The surface that this nanobody covered on its target, a DUF2322 family protein from Acidithiobacillaceae, combined loops, parts of helices and strands. It was largely hydrophobic, with some polar and charged side chains and exposed backbone available for hydrogen bonds.

Target sequence: MTYQQGTTMSTTTLPNIDHVCKLLLYGGPLAQLQGELVKQPDQEISVAVLYQLALRHGVISPTAAREGLALLAAAGPAGDAGRAILERVLAEGDFLAVRVTR

Starting nanobody: QVQLVETGGGLVQPGGSLRLSCTASGFTVSSSYMYWVRQAPGKGLEWLSGIDGIGGSTSYARSVKGRFTISRDNAKNTLYLQMNSLQPDDTAVYFCVKLDLGGGFKTITQYWGQGTQVTVSS

In silico complex, binder last:
């Protein structure tokens, strides 16, 4: 599945990610770097969803993660990286802050 | 110029309740993701609960869900943590934290209060 700008997932239109090379993910009490999500063909939907969650919620909290998992429900393998990240947020009960790189 | 001041800590018996306050200056509490962290004696830092600036969505660590409630009062520019059913292992210094996300999500900065001590003991 190839990402296209404005793609609708359920009731949400996904954002433009042309400017994104990867998302850097920061978490824990000290907001330290914990991971990344690179915009590759097989991860574009995951990048777009996580970026949308950051735009809507500021950070990816467990509440945001549940919303993101719902958005990814129909994404198939293209959502695997995003789902893994969001499931970890739910299991840990913390947050991830997003930094965008080009 | 950003300042966070925690108050409301103290000594409480097991099963008791306390409400912590975090009074903010230099910014509006509704404009940023804010959260509570604690550090128990000899332990690392533990994230407890956060509230986002957009929409005010709340979230909780598993260790405190159902017992603690985060909230804010925009008129008083104050963040709260209501803590119920307190147990001895809730003994810690509690910190209020503001997370500043730079424009375009290019930077991340944390601002911390000085902390307030909570002691749960018989």
């Amino acid at each position: 599945m190839t990402y296209q700008q404005g793609t609708t997932m359920s009731t949400t239109t996904l954002p433009n990610i042309d400017h994104v090379c990867k998302l850097l993910l920061y978490g824990g009490p000290l907001a330290q770097l914990q991971g990344e999500l690179v915009k590759q063909p097989d991860q574009e939907i995951s990048v777009a969803v996580l970026y949308q969650l950051a735009l809507r919620h500021g950070v990816i909290s467990p509440t945001a993660a549940r919303e993101g998992l719902a958005l990814l429900a129909a994404a198939g393998p293209a959502g695997d990286a995003g789902r893994a990240i969001l499931e970890r947020v739910l299991a840990e009960g913390d947050f991830l802050a997003v930094r965008v790189t080009r | 110029q950003v300042q966070l001041v925690e108050t409301g800590g103290g000594l409480v018996q097991p099963g008791g309740s306390l409400r912590l306050s975090c009074t903010a200056s230099g910014f509006t509490v509704s404009s940023s993701y804010m959260y509570w962290v604690r550090q128990a004696p000899g332990k690392g830092l533990e994230w407890l609960s956060g509230i986002d600036g957009i929409g005010g969505s709340t979230s909780y660590a598993r260790s405190v869900k159902g017992r603690f409630t985060i909230s804010r009062d925009n008129a008083k520019n104050t963040l709260y943590l209501q803590m119920n059913s307190l147990q001895p292992d809730d003994t810690a210094v509690y910190f209020c934290v503001k997370l500043d996300l730079g424009g375009g999500f290019k930077t991340i900065t944390q601002y911390w209060g000085q902390g307030t001590q909570v002691t749960v003991s018989s």

Residues are numbered sequentially along each chain, not by an antibody scheme. Initially, binder Tyr35, Val37, Leu45, Gln110 and Trp112 gathered around the target's Pro29–Leu30 loop, while binder Tyr33, Tyr35 and Trp47 met target Phe95. Every structure and outcome here was computed, and none was measured. Each variant was compared with the parent sequence, the best design up to that point.

## Variant 1: position 55

Mutating glycine 55 to aspartate in CDR2 reduced predicted binding. Glycine had made no stable contact, and aspartate only grazed target His57 and Thr63, while binder Ile108 lost its packing against target Ala97. The carboxylate apparently lacked a useful partner.

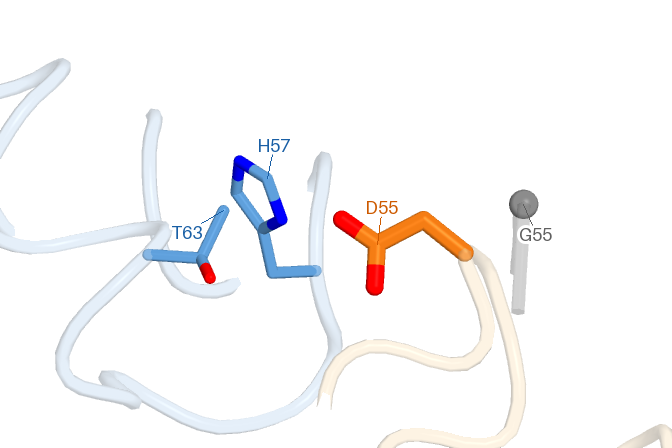
Glycine 55 to aspartate, with the old side chain in gray, the new one in orange, and target His57 and Thr63 in blue. Throughout, dashed lines are the polar contacts of just the one model drawn; only those that persist from model to model count as bonds in the text.

## Variant 2: positions 54 and 101

Isoleucine 54 to valine in CDR2, with leucine 101 to isoleucine in CDR3, left predicted binding essentially unchanged. Residue 54 still brushed target Arg56, and residue 101 exchanged target Gly58 for Ala97, seemingly an even trade.

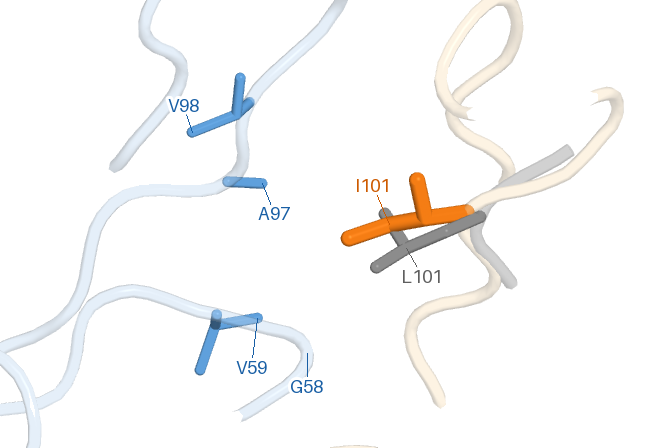
Leucine 101 to isoleucine, with target Gly58, Val59, Ala97 and Val98.

## Variant 3: positions 55 and 106

Glycine 55 to aspartate, paired with lysine 106 to aspartate in CDR3, improved predicted binding, and both entered the parent sequence. Lys106 had hydrogen-bonded through its backbone to target Arg99, but lay near the similarly positive target Arg102. Asp106 only skimmed target Arg99, as Asp55 did target His57.

The gain came although binder Phe105 lost its backbone hydrogen bond to target Val100, and binder Ile108 left target Ala97. Since Asp55 alone had been unfavorable, the benefit pointed to Asp106, probably through relief of charge repulsion.

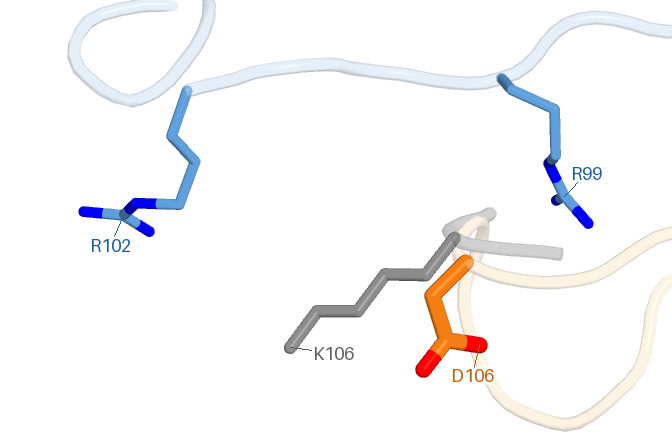
Lysine 106 to aspartate, with target Arg99 and Arg102.

## Variant 4: positions 35 and 52

With tyrosine 35 to threonine in CDR1 and aspartate 52 to serine in CDR2, predicted binding was greatly reduced. Tyr35 had packed against target Pro29 and Phe95 and hydrogen-bonded to the Pro29 backbone. In a shifted pose, Thr35 merely grazed target Ala74, and residue 52 lost its faint contact with target His57. Losing the ring was a plausible cause, though neither mutation was tested alone.

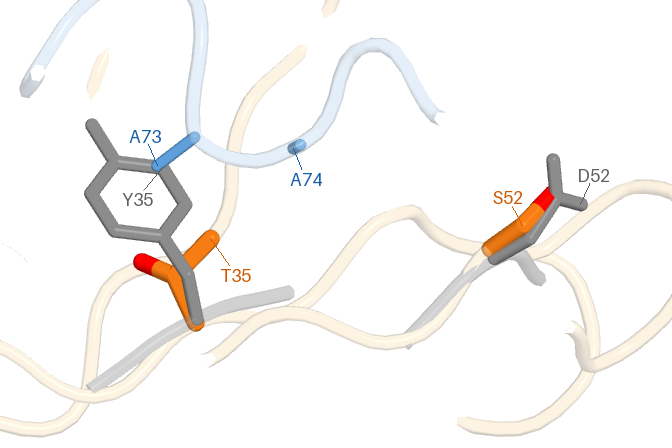
Tyrosine 35 to threonine and aspartate 52 to serine, with target Ala73 and Ala74 and the old binder superimposed on the new pose.

## Variant 5: positions 101 and 105

Leucine 101 to phenylalanine and phenylalanine 105 to isoleucine together sharply reduced predicted binding. Leu101 had packed against target Arg99 and bonded to it through backbone, while Phe105 touched it lightly. No reliable pose emerged, so new contacts could not explain the loss.

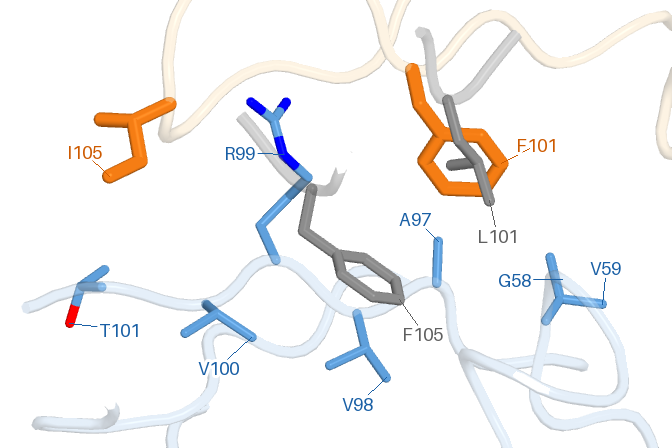
Leucine 101 to phenylalanine and phenylalanine 105 to isoleucine, with target Gly58, Val59 and Ala97 through Thr101.

## Variant 6: position 59

Serine 59 to arginine in CDR2 greatly reduced predicted binding. Serine had rested against target Pro62, and the variant could not be placed with confidence. A long, charged side chain may not have fitted there.

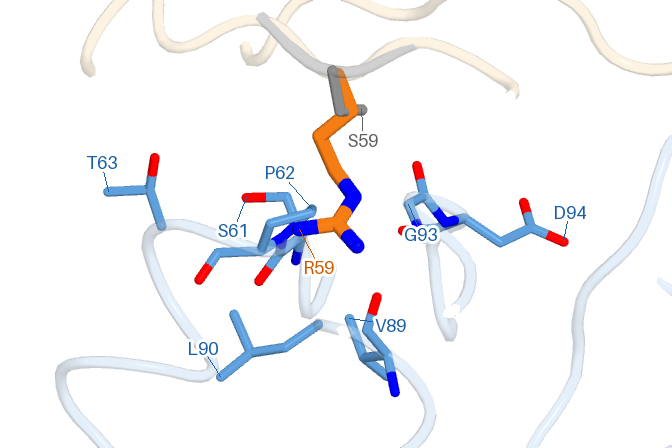
Serine 59 to arginine, overlaid on the earlier pose, with target residues including Pro62, Thr63 and Gly93.

## Variant 7: position 59

After mutation of serine 59 to valine, predicted binding was about the same. Valine kept target Pro62 and added Gly93 and Phe95, and binder Phe105 regained its bond to target Val100. However, binder Tyr35 lost target Phe95, and binder Trp47 lost target Gly93 and Asp94. A compact side chain seemed tolerable, with gains offset by losses.

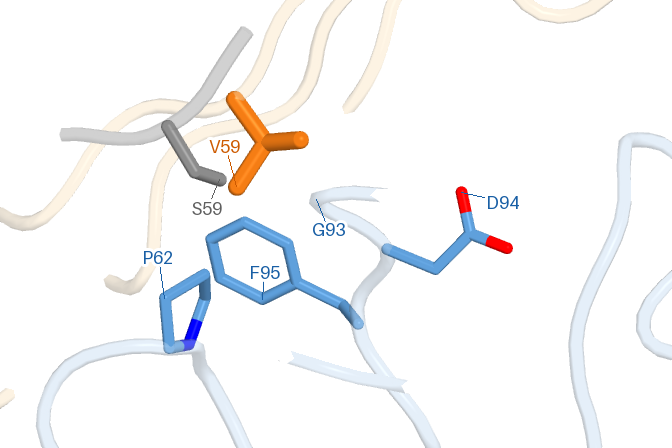
Serine 59 to valine, with target Pro62, Gly93, Asp94 and Phe95.

## Variant 8: positions 33 and 110

Combining tyrosine 33 to lysine in CDR1 with glutamine 110 to isoleucine in CDR3 strongly reduced predicted binding. Tyr33 had covered target Val59 and Phe95, while Gln110 had bonded to the target's Pro29 backbone and lain against Leu30 and Ala31. The new pose was uncertain. Lysine's charge may have suited that hydrophobic patch poorly, but its effect was not isolated.

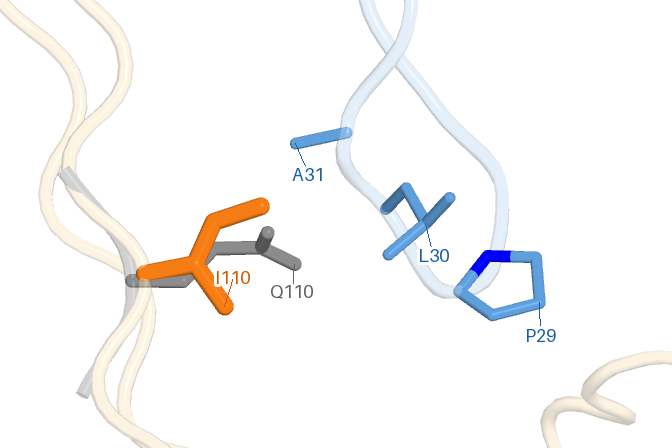
Glutamine 110 to isoleucine, overlaid on the earlier pose, with target Pro29, Leu30 and Ala31.

## Variant 9: position 35

Tyrosine 35 to tryptophan produced a large reduction in predicted binding. No dependable pose replaced the one in which tyrosine met target Pro29 and Phe95. Aromatic character alone appeared insufficient, perhaps because tryptophan is bulkier and lacks the hydrogen-bonding hydroxyl.

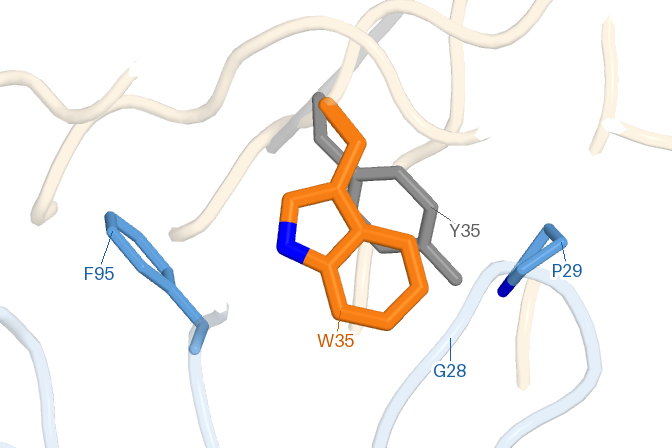
Tyrosine 35 to tryptophan, with target Gly28, Pro29 and Phe95.

## Variant 10: position 105

On its own, phenylalanine 105 to isoleucine left predicted binding roughly unchanged. Phenylalanine had only brushed target Arg99, and isoleucine brushed Arg99 and Val100, so little packing was at stake. This suggested that variant 5 had suffered from Phe101 or from the combination.

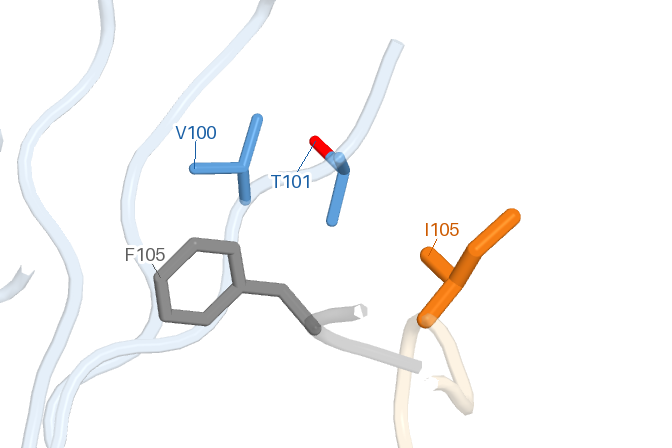
Phenylalanine 105 to isoleucine, with target Val100 and Thr101 and the old binder superimposed on the new pose.

## Variant 11: positions 54 and 101

Isoleucine 54 to valine and leucine 101 to isoleucine, now alongside Asp55 and Asp106, improved predicted binding and were carried forward. Val54 lightly touched target His57 as well as Arg56. Residue 101 gave up target Arg99 for glancing contacts with Gly58, Val59, Ala97 and Val98.

Binder Phe105 recovered its backbone bond to target Val100, and binder Ile108 returned to target Ala97. The pair may have helped by reseating CDR3, which would explain its neutrality in variant 2, whose parent sequence already had those contacts.

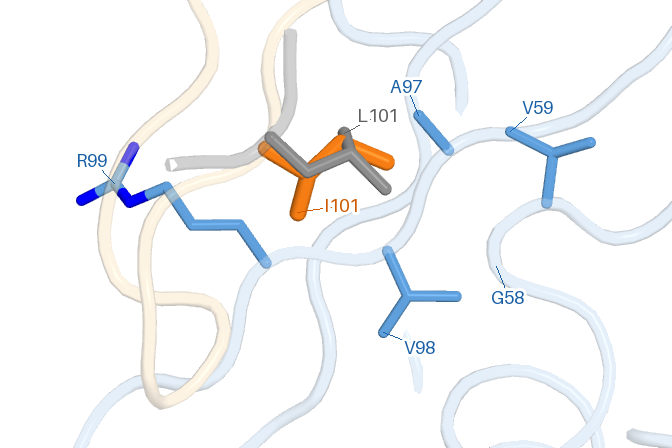
Leucine 101 to isoleucine, with target Gly58, Val59, Ala97, Val98 and Arg99.

## Variant 12: position 52

Aspartate 52 to asparagine improved predicted binding and joined the parent sequence. Aspartate had leaned on target Val59, whereas asparagine hydrogen-bonded to the backbone of target His57. An amide can donate a hydrogen bond where a carboxylate cannot, a likely advantage here. Binder Arg62 also gained a salt bridge with target Glu92.

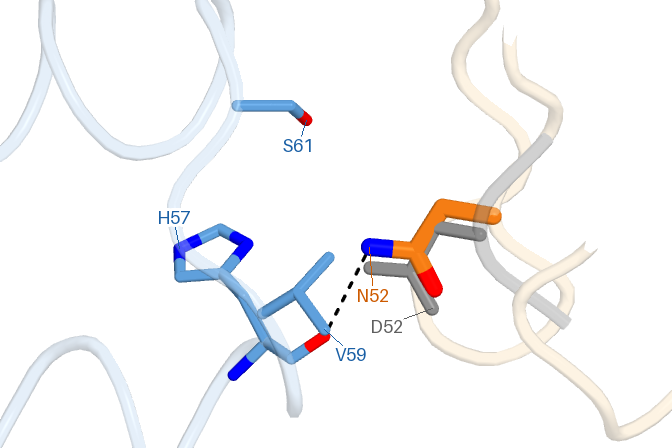
Aspartate 52 to asparagine, with target His57, Val59 and Ser61.

## Variant 13: position 99

With leucine 99 to tryptophan in CDR3, predicted binding was reduced. Leucine had packed against target Phe95, and tryptophan also reached Gly27, Ala31, Val59, Leu96 and Ala97. CDR2 gained contacts too, but binder Tyr35 lost target Phe95, binder Ser59 lost target Pro62, and the salt bridge broke. The large ring may have displaced interactions worth more than those it added.

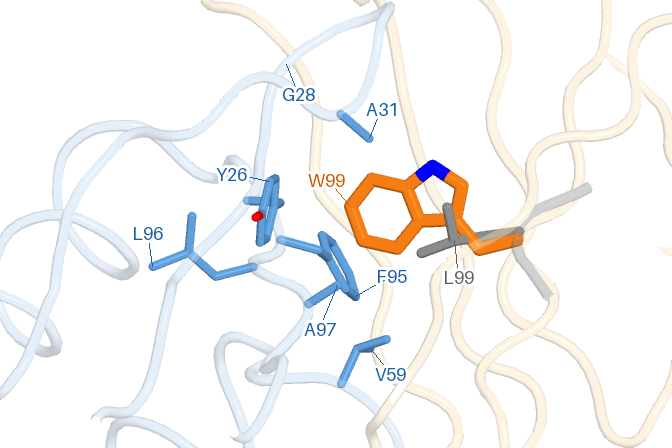
Leucine 99 to tryptophan, with target residues including Ala31, Val59, Phe95 and Ala97.

## Variant 14: positions 55 and 105

Aspartate 55 to glutamine plus phenylalanine 105 to isoleucine greatly reduced predicted binding. Residue 55 traded a hydrogen bond to target His57 for packing against Arg56. In this parent sequence, Phe105 had nestled among target Tyr51, Ala54, Leu55 and Val100, whereas Ile105 made only a backbone bond to target Arg99. Either loss could have mattered.

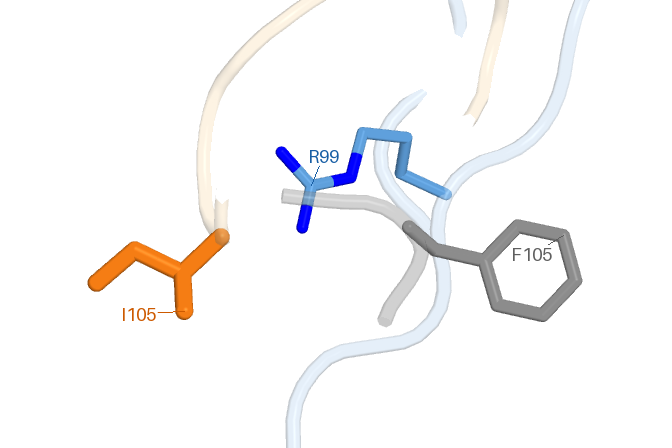
Phenylalanine 105 to isoleucine, with target Arg99 and the old binder superimposed on the new pose.

## Variant 15: position 55

Reverting aspartate 55 to glycine sharply reduced predicted binding. The hydrogen bond to target His57 vanished, as did binder Val54's packing there and the salt bridge to target Glu92. Set beside variant 1, this suggested that aspartate's value depended on surroundings that let it engage the histidine.

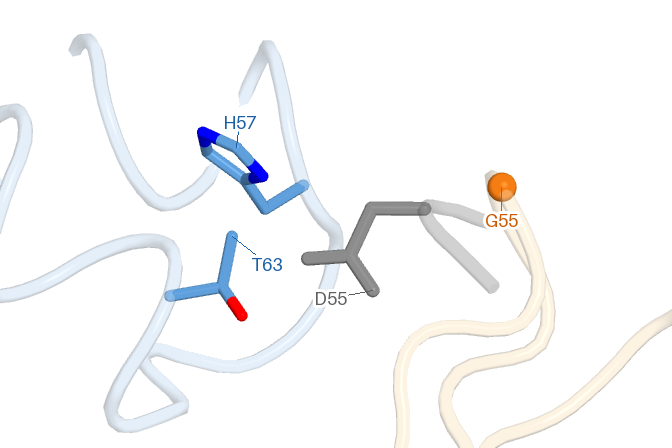
Aspartate 55 to glycine, with target His57 and Thr63.

## Variant 16: positions 54 and 110

Valine 54 to tyrosine with glutamine 110 to isoleucine made little difference to predicted binding, and neither was kept. Tyrosine, like valine, lay against target His57. Ile110 retained target Leu30 but lost Ala31 and the bond to Pro29, so that bond appeared dispensable, unless Tyr54 compensated.

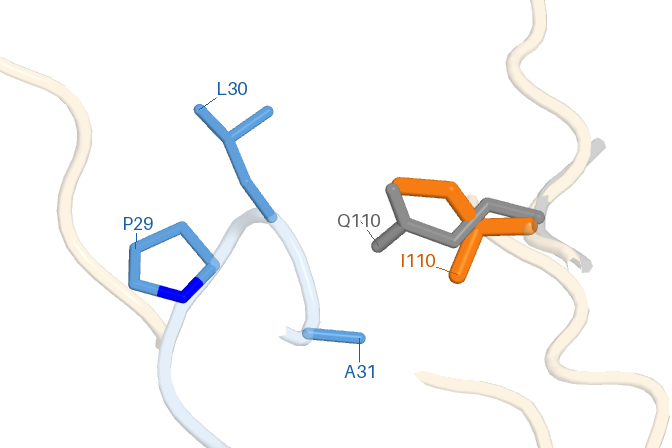
Glutamine 110 to isoleucine, with target Pro29, Leu30 and Ala31.

## The resulting design

Variant 12 was the best overall, with predicted binding greatly improved over the start. It carried Asn52, Val54, Asp55, Ile101 and Asp106.

Final nanobody: QVQLVETGGGLVQPGGSLRLSCTASGFTVSSSYMYWVRQAPGKGLEWLSGINGVDGSTSYARSVKGRFTISRDNAKNTLYLQMNSLQPDDTAVYFCVKLDIGGGFDTITQYWGQGTQVTVSS

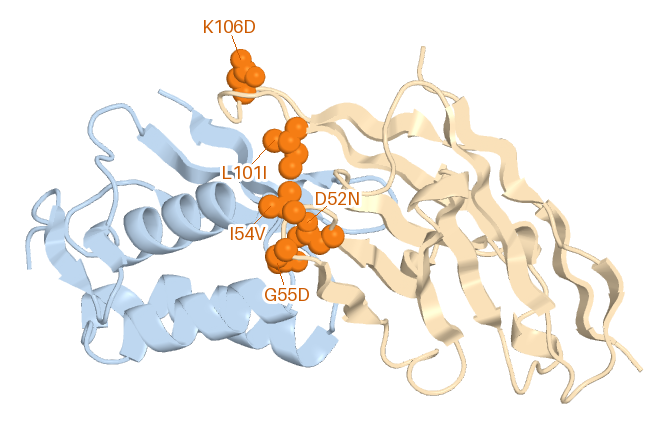
The final complex, with the target pale blue, the binder pale orange and the mutated side chains as orange spheres.

The predictions favored a hydrophobic center, with binder Tyr33, Tyr35, Trp47 and Leu99 around target Phe95, and binder Val37, Leu45 and Trp112 on the target's Pro29–Leu30 loop. Near target His57, they favored an amide at binder position 52 and aspartate at 55. In CDR3, they favored aspartate over lysine at 106, with Phe105 seated by target Tyr51 and Val100, and binder Ile108 against target Tyr26 and Ala97.

They disfavored threonine or tryptophan in the variants that replaced binder Tyr35, along with arginine at 59 and tryptophan at 99. Extra contacts did not ensure better predicted binding, and mutations that were neutral or harmful in one parent sequence could help in another.